# Mutating a minibinder against a bacterial PIN domain protein

The target is a bacterial PIN domain-containing protein: MVNKFVDTNIFIEVFVRFGNKSDRCKALLKEAKNLQTSSFVFSEIEWVLRSAYELDKRVVVKCLKTVISSNIEIDNKMILVKAIEFYESHTVDWTDCLNIFLIKDDNVREIYSYDKGLSKFNWVKRLEP

The starting minibinder: MKLKFTKNSSDEEIAKELRELAEEGELGLKPIVRAMERREKETGKPASLEDALEDARDYMEENFGEDEAEYMDDAMEKIKKALEKN

Predicted starting complex, target first:
């Protein structure tokens, strides 16, 4: 069985847009089988929804959870679930959540960064060069 | 999408309806509503629908690229067609 990849703009059509293209994307996701997407697409969804459409974080989280709950095959799904839950409950950037949970799974606990906001993640130590 | 305003509606009436639709679930209208809000803040009066649509298109193209601008063109066409029915 060969999967087909679902790119970011298909999800944007489903979540926020309207018109014939949006309707076709909704039909695709409802009816098609053997779909996959990637964790990077989650980051693009969040960025477009937060930045272009200026949606509240709570709405964006609901959209990300909808993708997670679907039958679409997703790399690093369990890491994404944990990252989404942390993102929902804390004032942190999505990209930070994803990166920090990815390195947690690898048992990496030290990170070089100038971003003081990483202090929200209590299992990592931030280092400045 | 079902619009209640017509070609004879005031800019204030149009802005109110679009804001309500965006809040109730027509999330794709948010860039248009934000463009209206920016013009209202700058001028002290409601923006015309045509100005808001053009501003939203330019803003989306400049900051988010051609795919978002194309959506604005499609949205503008859909709104204009809905206006013809009212």
């Amino acid at each position: 069985m060969v999967n087909k990849f679902v790119d970011t703009n298909i999800f944007i059509e489903v979540f926020v847009r309207f018109g014939n293209k949006s309707d076709r994307c909704k039909a695709l996701l409802k009816e098609a089988k053997n779909l996959q997407t990637s964790s990077f697409v989650f980051s693009e969804i969040e960025w477009v929804l937060r930045s272009a459409y200026e949606l509240d974080k709570r709405v964006v989280v609901k959209c990300l959870k909808t993708v997670i709950s679907s039958n679409i095959e997703i790399d690093n799904k369990m890491i994404l679930v944990k990252a989404i839950e942390f993102y929902e409950s804390h004032t942190v950037d999505w990209t930070d959540c994803l990166n920090i949970f990815l390195i947690k799974d690898d048992n990496v606990r030290e990170i070089y960064s100038y971003d003081k906001g990483l202090s929200k993640f209590n299992w990592v130590k931030r280092l400045e060069p | 999408m079902k619009l209640k305003f017509t070609k004879n509606s005031s800019d204030e009436e149009i802005a109110k309806e679009l804001r309500e639709l965006a809040e109730e679930g027509e999330l794709g209208l948010k860039p248009i509503v934000r463009a209206m809000e920016r013009r209202e803040k700058e001028t002290g009066k409601p923006a015309s629908l045509e100005d808001a649509l053009e501003d939203a298109r330019d803003y989306m193209e400049e900051n988010f690229g051609e795919d978002e601008a194309e959506y604005m063109d499609d949205a503008m066409e859909k709104i204009k067609k809905a206006l013809e029915k009212n």

Every structure and binding outcome here is computed, not measured.

## Step 1: A75S

A quick pass on A75S suggests it hurts predicted binding. The binder's A75, in helix 4, rests against the target's F18, and with serine there the model finds no reliable placement for the binder. A polar hydroxyl is probably a poorer neighbor for that aromatic ring than alanine's methyl group. The starting sequence remains the working design.

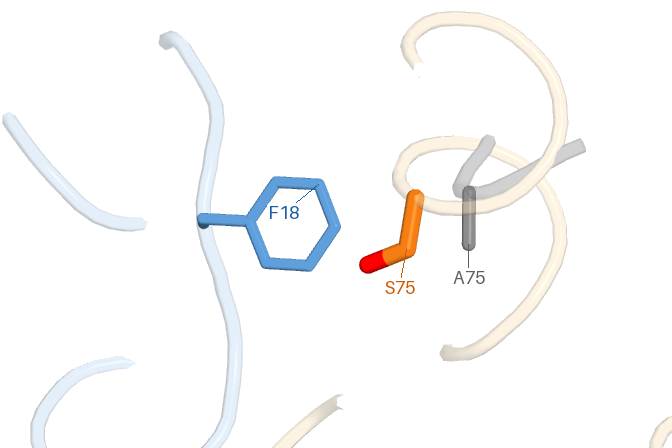
A75S beside the target's F18, with the old side chain in gray, the new one in orange and target residues in blue. Throughout, dashed lines are the polar contacts of just the one model drawn; the discussion ignores those that don't recur across predictions.

## Step 2: M60F/E68F

When introduced into this binder, M60F/E68F impairs predicted binding. M60, in helix 3, lies against the target's A52 and Y53, while E68, in helix 4, forms a salt bridge with the target's R17 and a hydrogen bond with Y53. The variant has no dependable modelled arrangement. Phenylalanine can make neither of glutamate's polar interactions, though added bulk at position 60 could also matter. Both mutations are dropped.

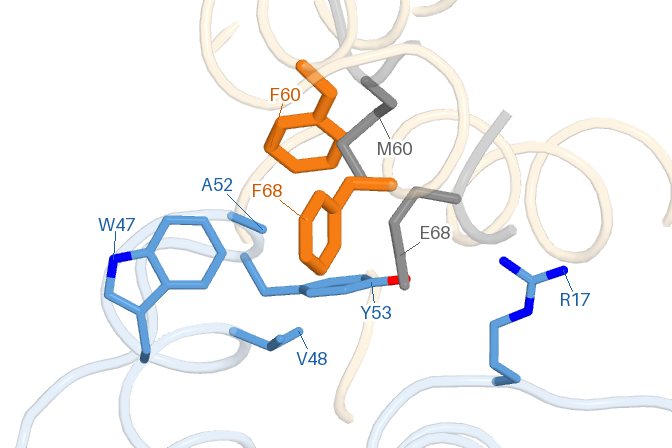
M60F/E68F with the target's R17, W47, V48, A52 and Y53.

## Step 3: K78V

K78V is a large predicted improvement on this target. Position 78, in helix 4, touches the target's F18 both before and after, but a compact hydrophobic side chain plausibly suits the ring better than a long, charged one. Elsewhere, the binder's D67 gains a salt bridge with the target's R17. K78V joins the working design.

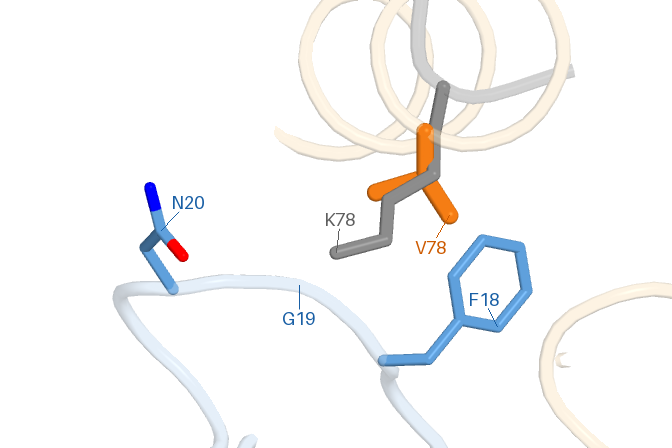
K78V near the target's F18, G19 and N20.

## Step 4: D58E

At a first look, D58E seems neutral for predicted binding. The mutation lengthens a side chain in the binder's helix 3 while preserving its negative charge, and neither version makes lasting contact with the target. The working design keeps D58.

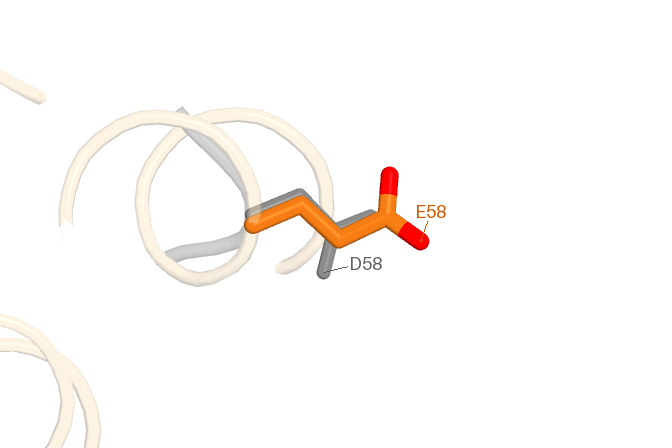
D58E, with no target residue close enough to be drawn.

## Step 5: L27Y/E61L

Adding L27Y/E61L improves modelled binding. In helix 2, L27 nestles against the target's V16 and L55; tyrosine keeps those partners and also reaches V59. Position 61, in helix 3, stays out of the interface with either residue.

Broader coverage of a hydrophobic patch is the natural explanation, although the pair is not tested separately. Both mutations are carried forward, despite the binder's D74 now sitting near the target's similarly charged E13.

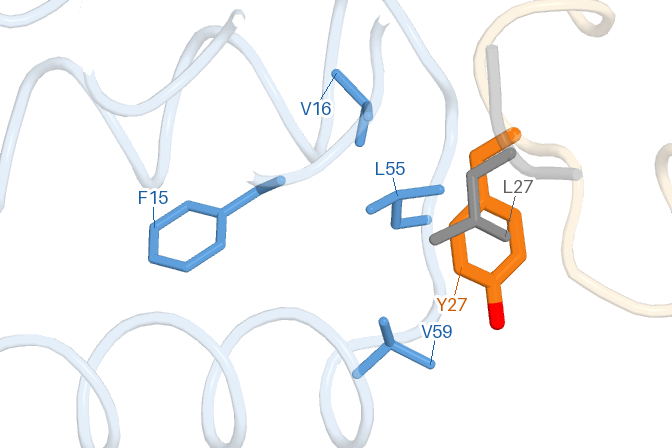
L27Y among the target's F15, V16, L55 and V59.

## Step 6: M1A/D74N

M1A/D74N is a probable impairment in the model. Shortening the binder's N-terminal methionine removes its contact with the target's F18. In helix 4, neutralizing D74 relieves the repulsion from the target's E13, but reduces a salt bridge with the target's K21 to a glancing touch.

The binder's E70 pairs with K21 instead, apparently without making up the difference. Either mutation could be responsible, and neither is kept.

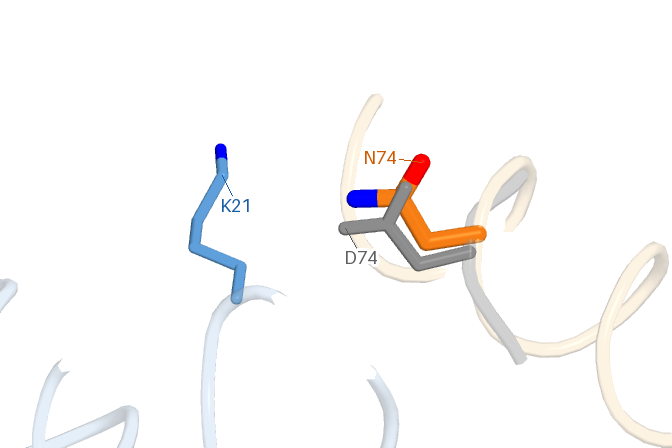
D74N beside the target's K21.

## Step 7: Y27F/A75R

A quick look at Y27F/A75R points to much weaker predicted binding, and the model cannot settle on a complex. Y27F removes the hydroxyl from the ring that covers the target's V16, L55 and V59. A75R puts a long, charged side chain where alanine meets the target's F18.

Together with A75S, this hints that position 75 prefers something small and nonpolar, but a contribution from Y27F cannot be excluded. The working design is unchanged.

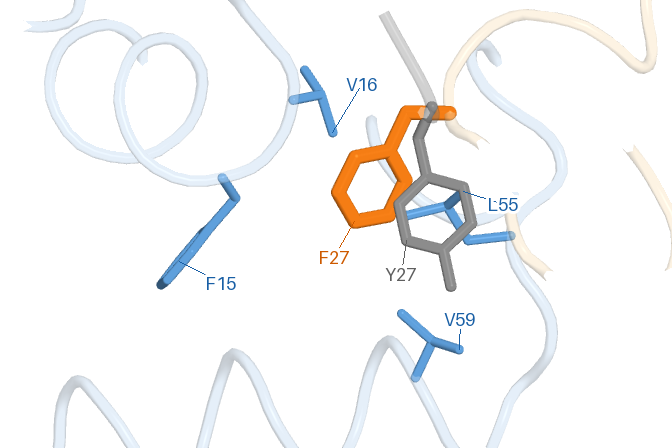
Y27F with the target's F15, V16, L55 and V59.

## Step 8: L29V/R34K

In this binder, L29V/R34K has essentially no effect on predicted binding. Both are conservative changes in helix 2. Valine still touches the target's F18, and lysine preserves the contact and salt bridge that arginine makes with the target's E54. The binder's M60 also settles against the target's Y53, to no evident benefit. The working design retains L29 and R34.

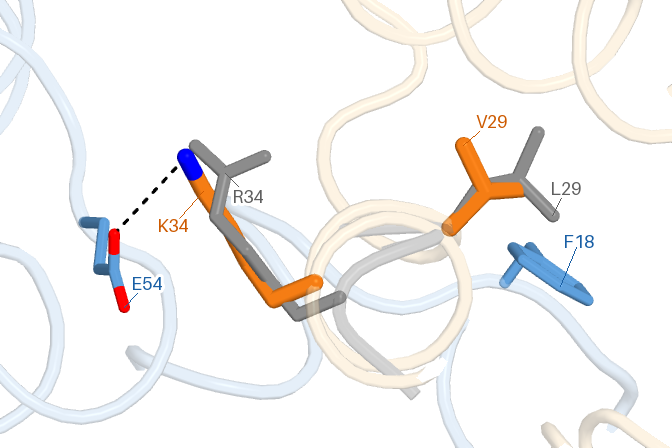
L29V/R34K near the target's F18 and E54.

## Step 9: M60A/M76A

M60A/M76A comes out as a probable improvement in computed binding. By now, M60 only grazes the target's A52 and Y53, and alanine gives up even that. Position 76, in helix 4, has no sustained target contact before or after.

Nearby charges rearrange: the binder's E70 gains a salt bridge with the target's K21, and D67 replaces D74 as the binder acid close to the target's E13. Trimming the methionines may let the helices settle differently, but the contacts offer no clear explanation. Both alanines enter the working design.

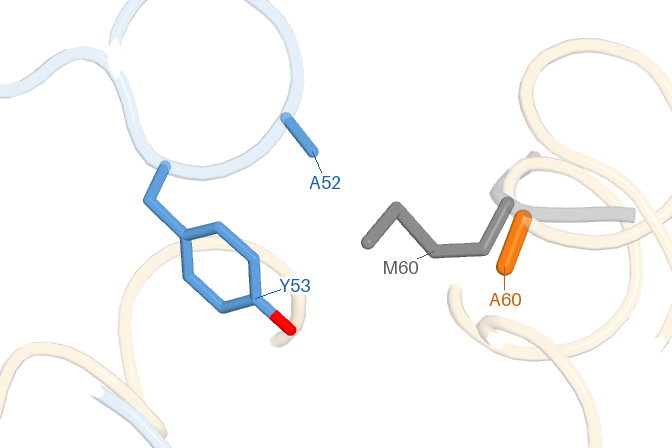
M60A beside the target's A52 and Y53.

## Step 10: Y27I/F64V

On a quick pass, Y27I/F64V seems to hurt predicted binding. Isoleucine at position 27 keeps the target's V16 and L55 and picks up Y53, but no longer reaches V59. In helix 3, F64 spans the target's W47, S51 and A52, whereas valine misses S51.

The binder also loses K30's hydrogen bond to the backbone of the target's E54, and E70's salt bridge with the target's K21. The smaller side chains probably fill these surfaces less well, though the cost cannot be assigned to either. Both aromatics stay.

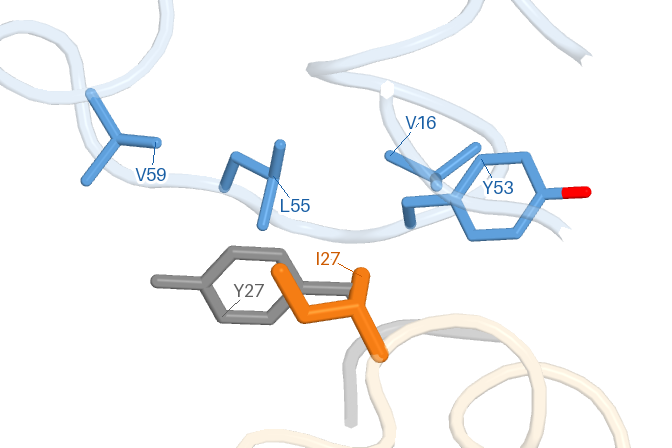
Y27I among the target's V16, Y53, L55 and V59.

## Step 11: L29W/K30E

Introducing L29W/K30E sharply impairs modelled binding. Tryptophan still meets the target's F18, but glutamate cannot donate the hydrogen bond that K30 makes to the backbone of the target's E54, and lies against the target's L55 instead.

The binder's R34 trades its salt bridge with E54 for a backbone hydrogen bond there and a bridge to the target's D56, while the binder's R38 takes over E54. Across the interface, the binder's D67 moves away from the target's E13 and R17. Extra bulk, a negative charge near an acidic loop, or both may drive this reshuffle. The pair is discarded.

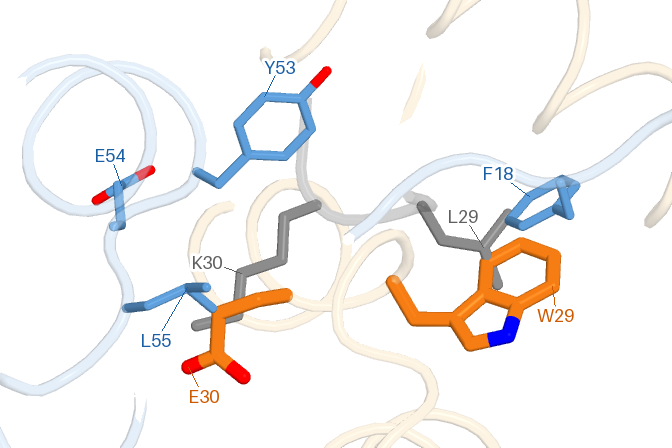
L29W/K30E with the target's F18, Y53, E54 and L55.

## Step 12: F64L/E68K

F64L/E68K is a severe predicted impairment, leaving the binder's position on the target uncertain. Leucine removes the aromatic ring that faces the target's W47, S51 and A52. Lysine reverses the charge of E68, which pairs with the target's R17 and both touches and hydrogen-bonds to its Y53. Repulsion from R17 is a plausible cause, possibly compounded by a looser fit at position 64. Neither mutation is adopted.

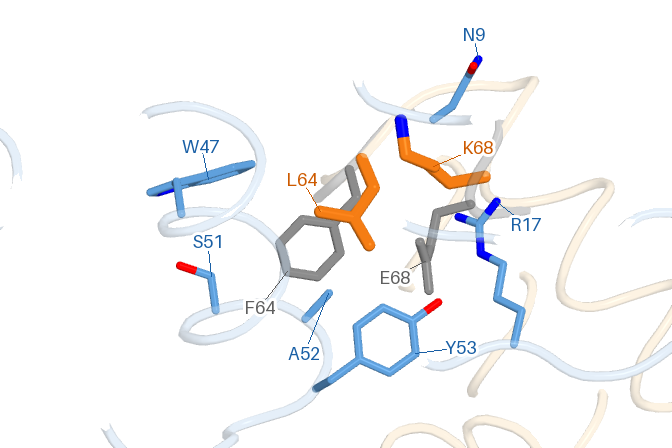
F64L/E68K laid onto the earlier design's pose, with the target's N9, R17, W47, S51, A52 and Y53.

## Step 13: E68S/E70V

A first pass on E68S/E70V suggests it badly hurts predicted binding, and no trustworthy complex emerges. These mutations strip helix 4 of the acids that pair with the target's R17 and K21, respectively. Serine is also probably too short to maintain the hydrogen bond to the target's Y53. No positive charge is added here, so losing attraction may be damaging in itself. Both glutamates stay.

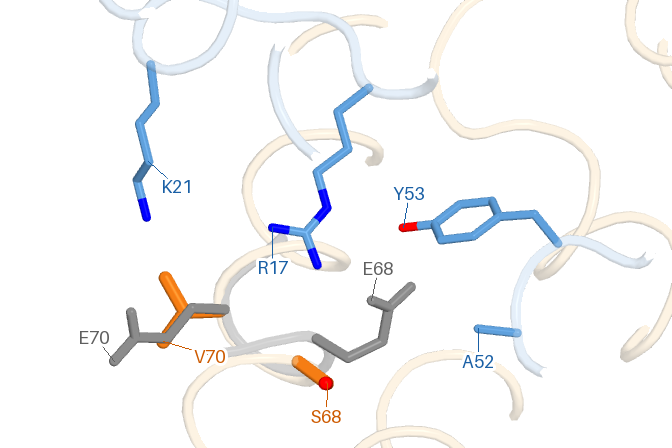
E68S/E70V laid onto the earlier design's pose, with the target's R17, K21, A52 and Y53.

## Step 14: E68R

Introduced on its own, E68R greatly impairs predicted binding. Arginine still touches the target's Y53 and finds a hydrogen bond to the backbone of its A52, but the salt bridge with the target's R17 becomes an encounter between positive charges.

The whole binder shifts. Its Y27 and G28 lose their hold on the target's V16, and its K30 lets go of the target's E54 backbone. Instead, Y27 meets the target's C63, and the binder's E23 pairs with the target's R58, which also sits unfavorably close to K30.

This single mutation isolates the importance of position 68, and the apparent need for an acid fits every substitution tried there. E68 stays.

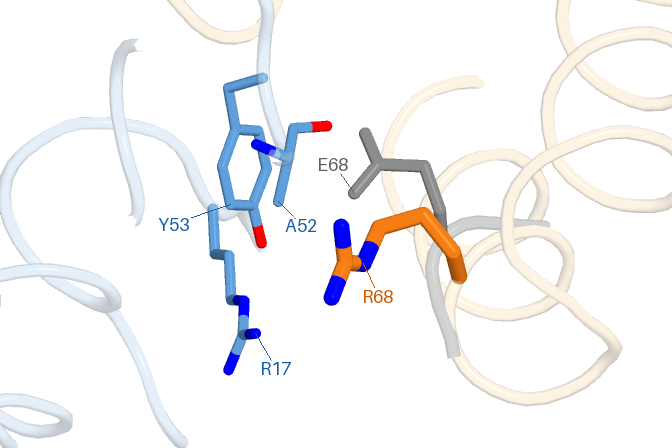
E68R with the target's R17, A52 and Y53, the old binder laid onto the new pose.

## Step 15: G28A/Y71L

The model makes G28A/Y71L a major impairment. In helix 2, G28 forms a backbone-to-backbone hydrogen bond with the target's V16; alanine loses it and touches the target's F18. In helix 4, Y71 lies against the target's R17, F18 and Y53, while leucine contacts only its E13.

The binder's D67 also loses its salt bridge with R17, and D74 replaces it near E13. A new hydrogen bond from the binder's R34 to the target's A52 backbone seems little compensation. Glycine may permit a close backbone approach and tyrosine may fill the space between target side chains, but their contributions cannot be separated. Both are retained.

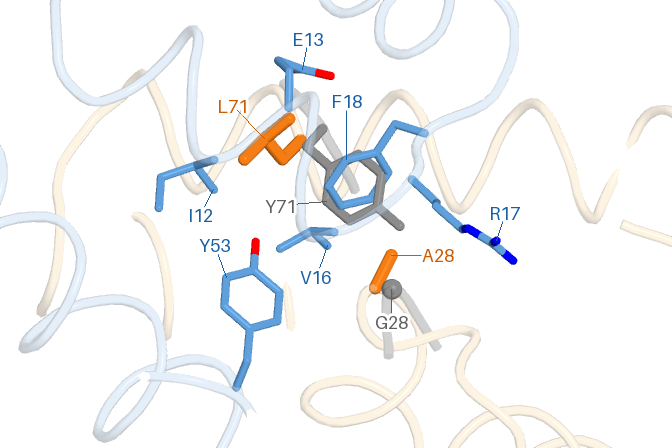
G28A/Y71L with the target's I12, E13, V16, R17, F18 and Y53.

## Step 16: Y27F/Y71V

At first pass, Y27F/Y71V seems to hurt predicted binding considerably, with no convincing docked arrangement. Phenylalanine preserves the ring facing the target's V16, L55 and V59, while valine removes the one that meets its R17, F18 and Y53.

Position 71 is the likelier culprit, since both variants lacking its ring fare badly. However, so do both variants containing Y27F, which is never tested alone. The working design keeps its tyrosines.

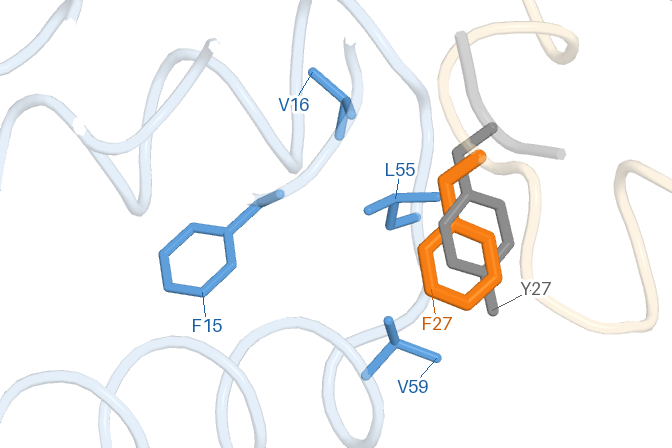
Y27F near the target's F15, V16, L55 and V59.

## Step 17: F5I/D58E

When added to this binder, F5I/D58E leaves predicted binding about the same. Neither position 5, in the N-terminal loop, nor position 58, in helix 3, consistently touches the target before or after. The binder's I79 gains contact with the target's F18, without an apparent payoff. The pair is left out.

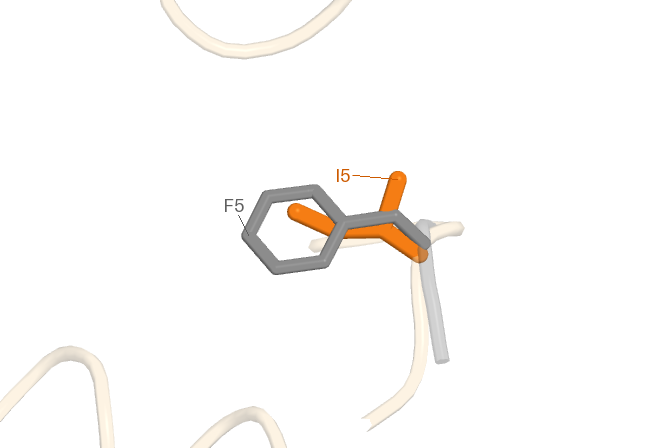
F5I, with no target residue near enough to be shown.

## What the predictions favor

The best design overall is the one from step 9, carrying L27Y/M60A/E61L/M76A/K78V. Its modelled interface is confident, and it is predicted to bind far better than the start.

Its sequence: MKLKFTKNSSDEEIAKELRELAEEGEYGLKPIVRAMERREKETGKPASLEDALEDARDYALENFGEDEAEYMDDAAEVIKKALEKN

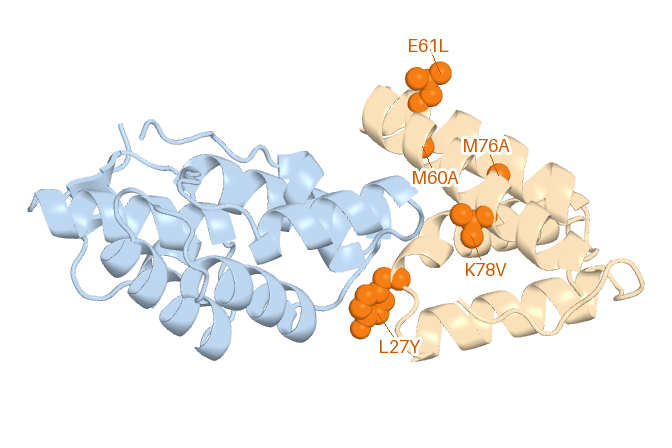
The final complex, with the target in pale blue, the binder in pale orange and side chains that differ from the start as orange spheres.

The predictions favor a nonpolar surround for the target's F18, supplied by the binder's M1, L29, Y71, A75 and V78. Valine suits position 78 much better than lysine, and position 75 seems best kept small and hydrophobic.

Aromatic side chains appear to suit the other main surfaces: binder Y27 over target V16, L55 and V59; binder F64 over target W47, S51 and A52; and binder Y71 against target R17, F18 and Y53. Glycine at binder position 28 preserves the backbone hydrogen bond to V16. The evidence for these preferences comes from paired mutations, so it is less certain.

The clearest charge preference is for glutamate at binder position 68, facing the target's R17 and Y53. The binder's D67 and E70 add salt bridges to the target's R17 and K21. On helix 2, positive side chains at positions 30 and 34 complement the target's E54, and lysine appears able to stand in for R34.

The models argue against placing positive charge opposite the target's R17, stripping helix 4 of its interface acids, shrinking the interface aromatics, or combining extra bulk at binder position 29 with an acid at 30.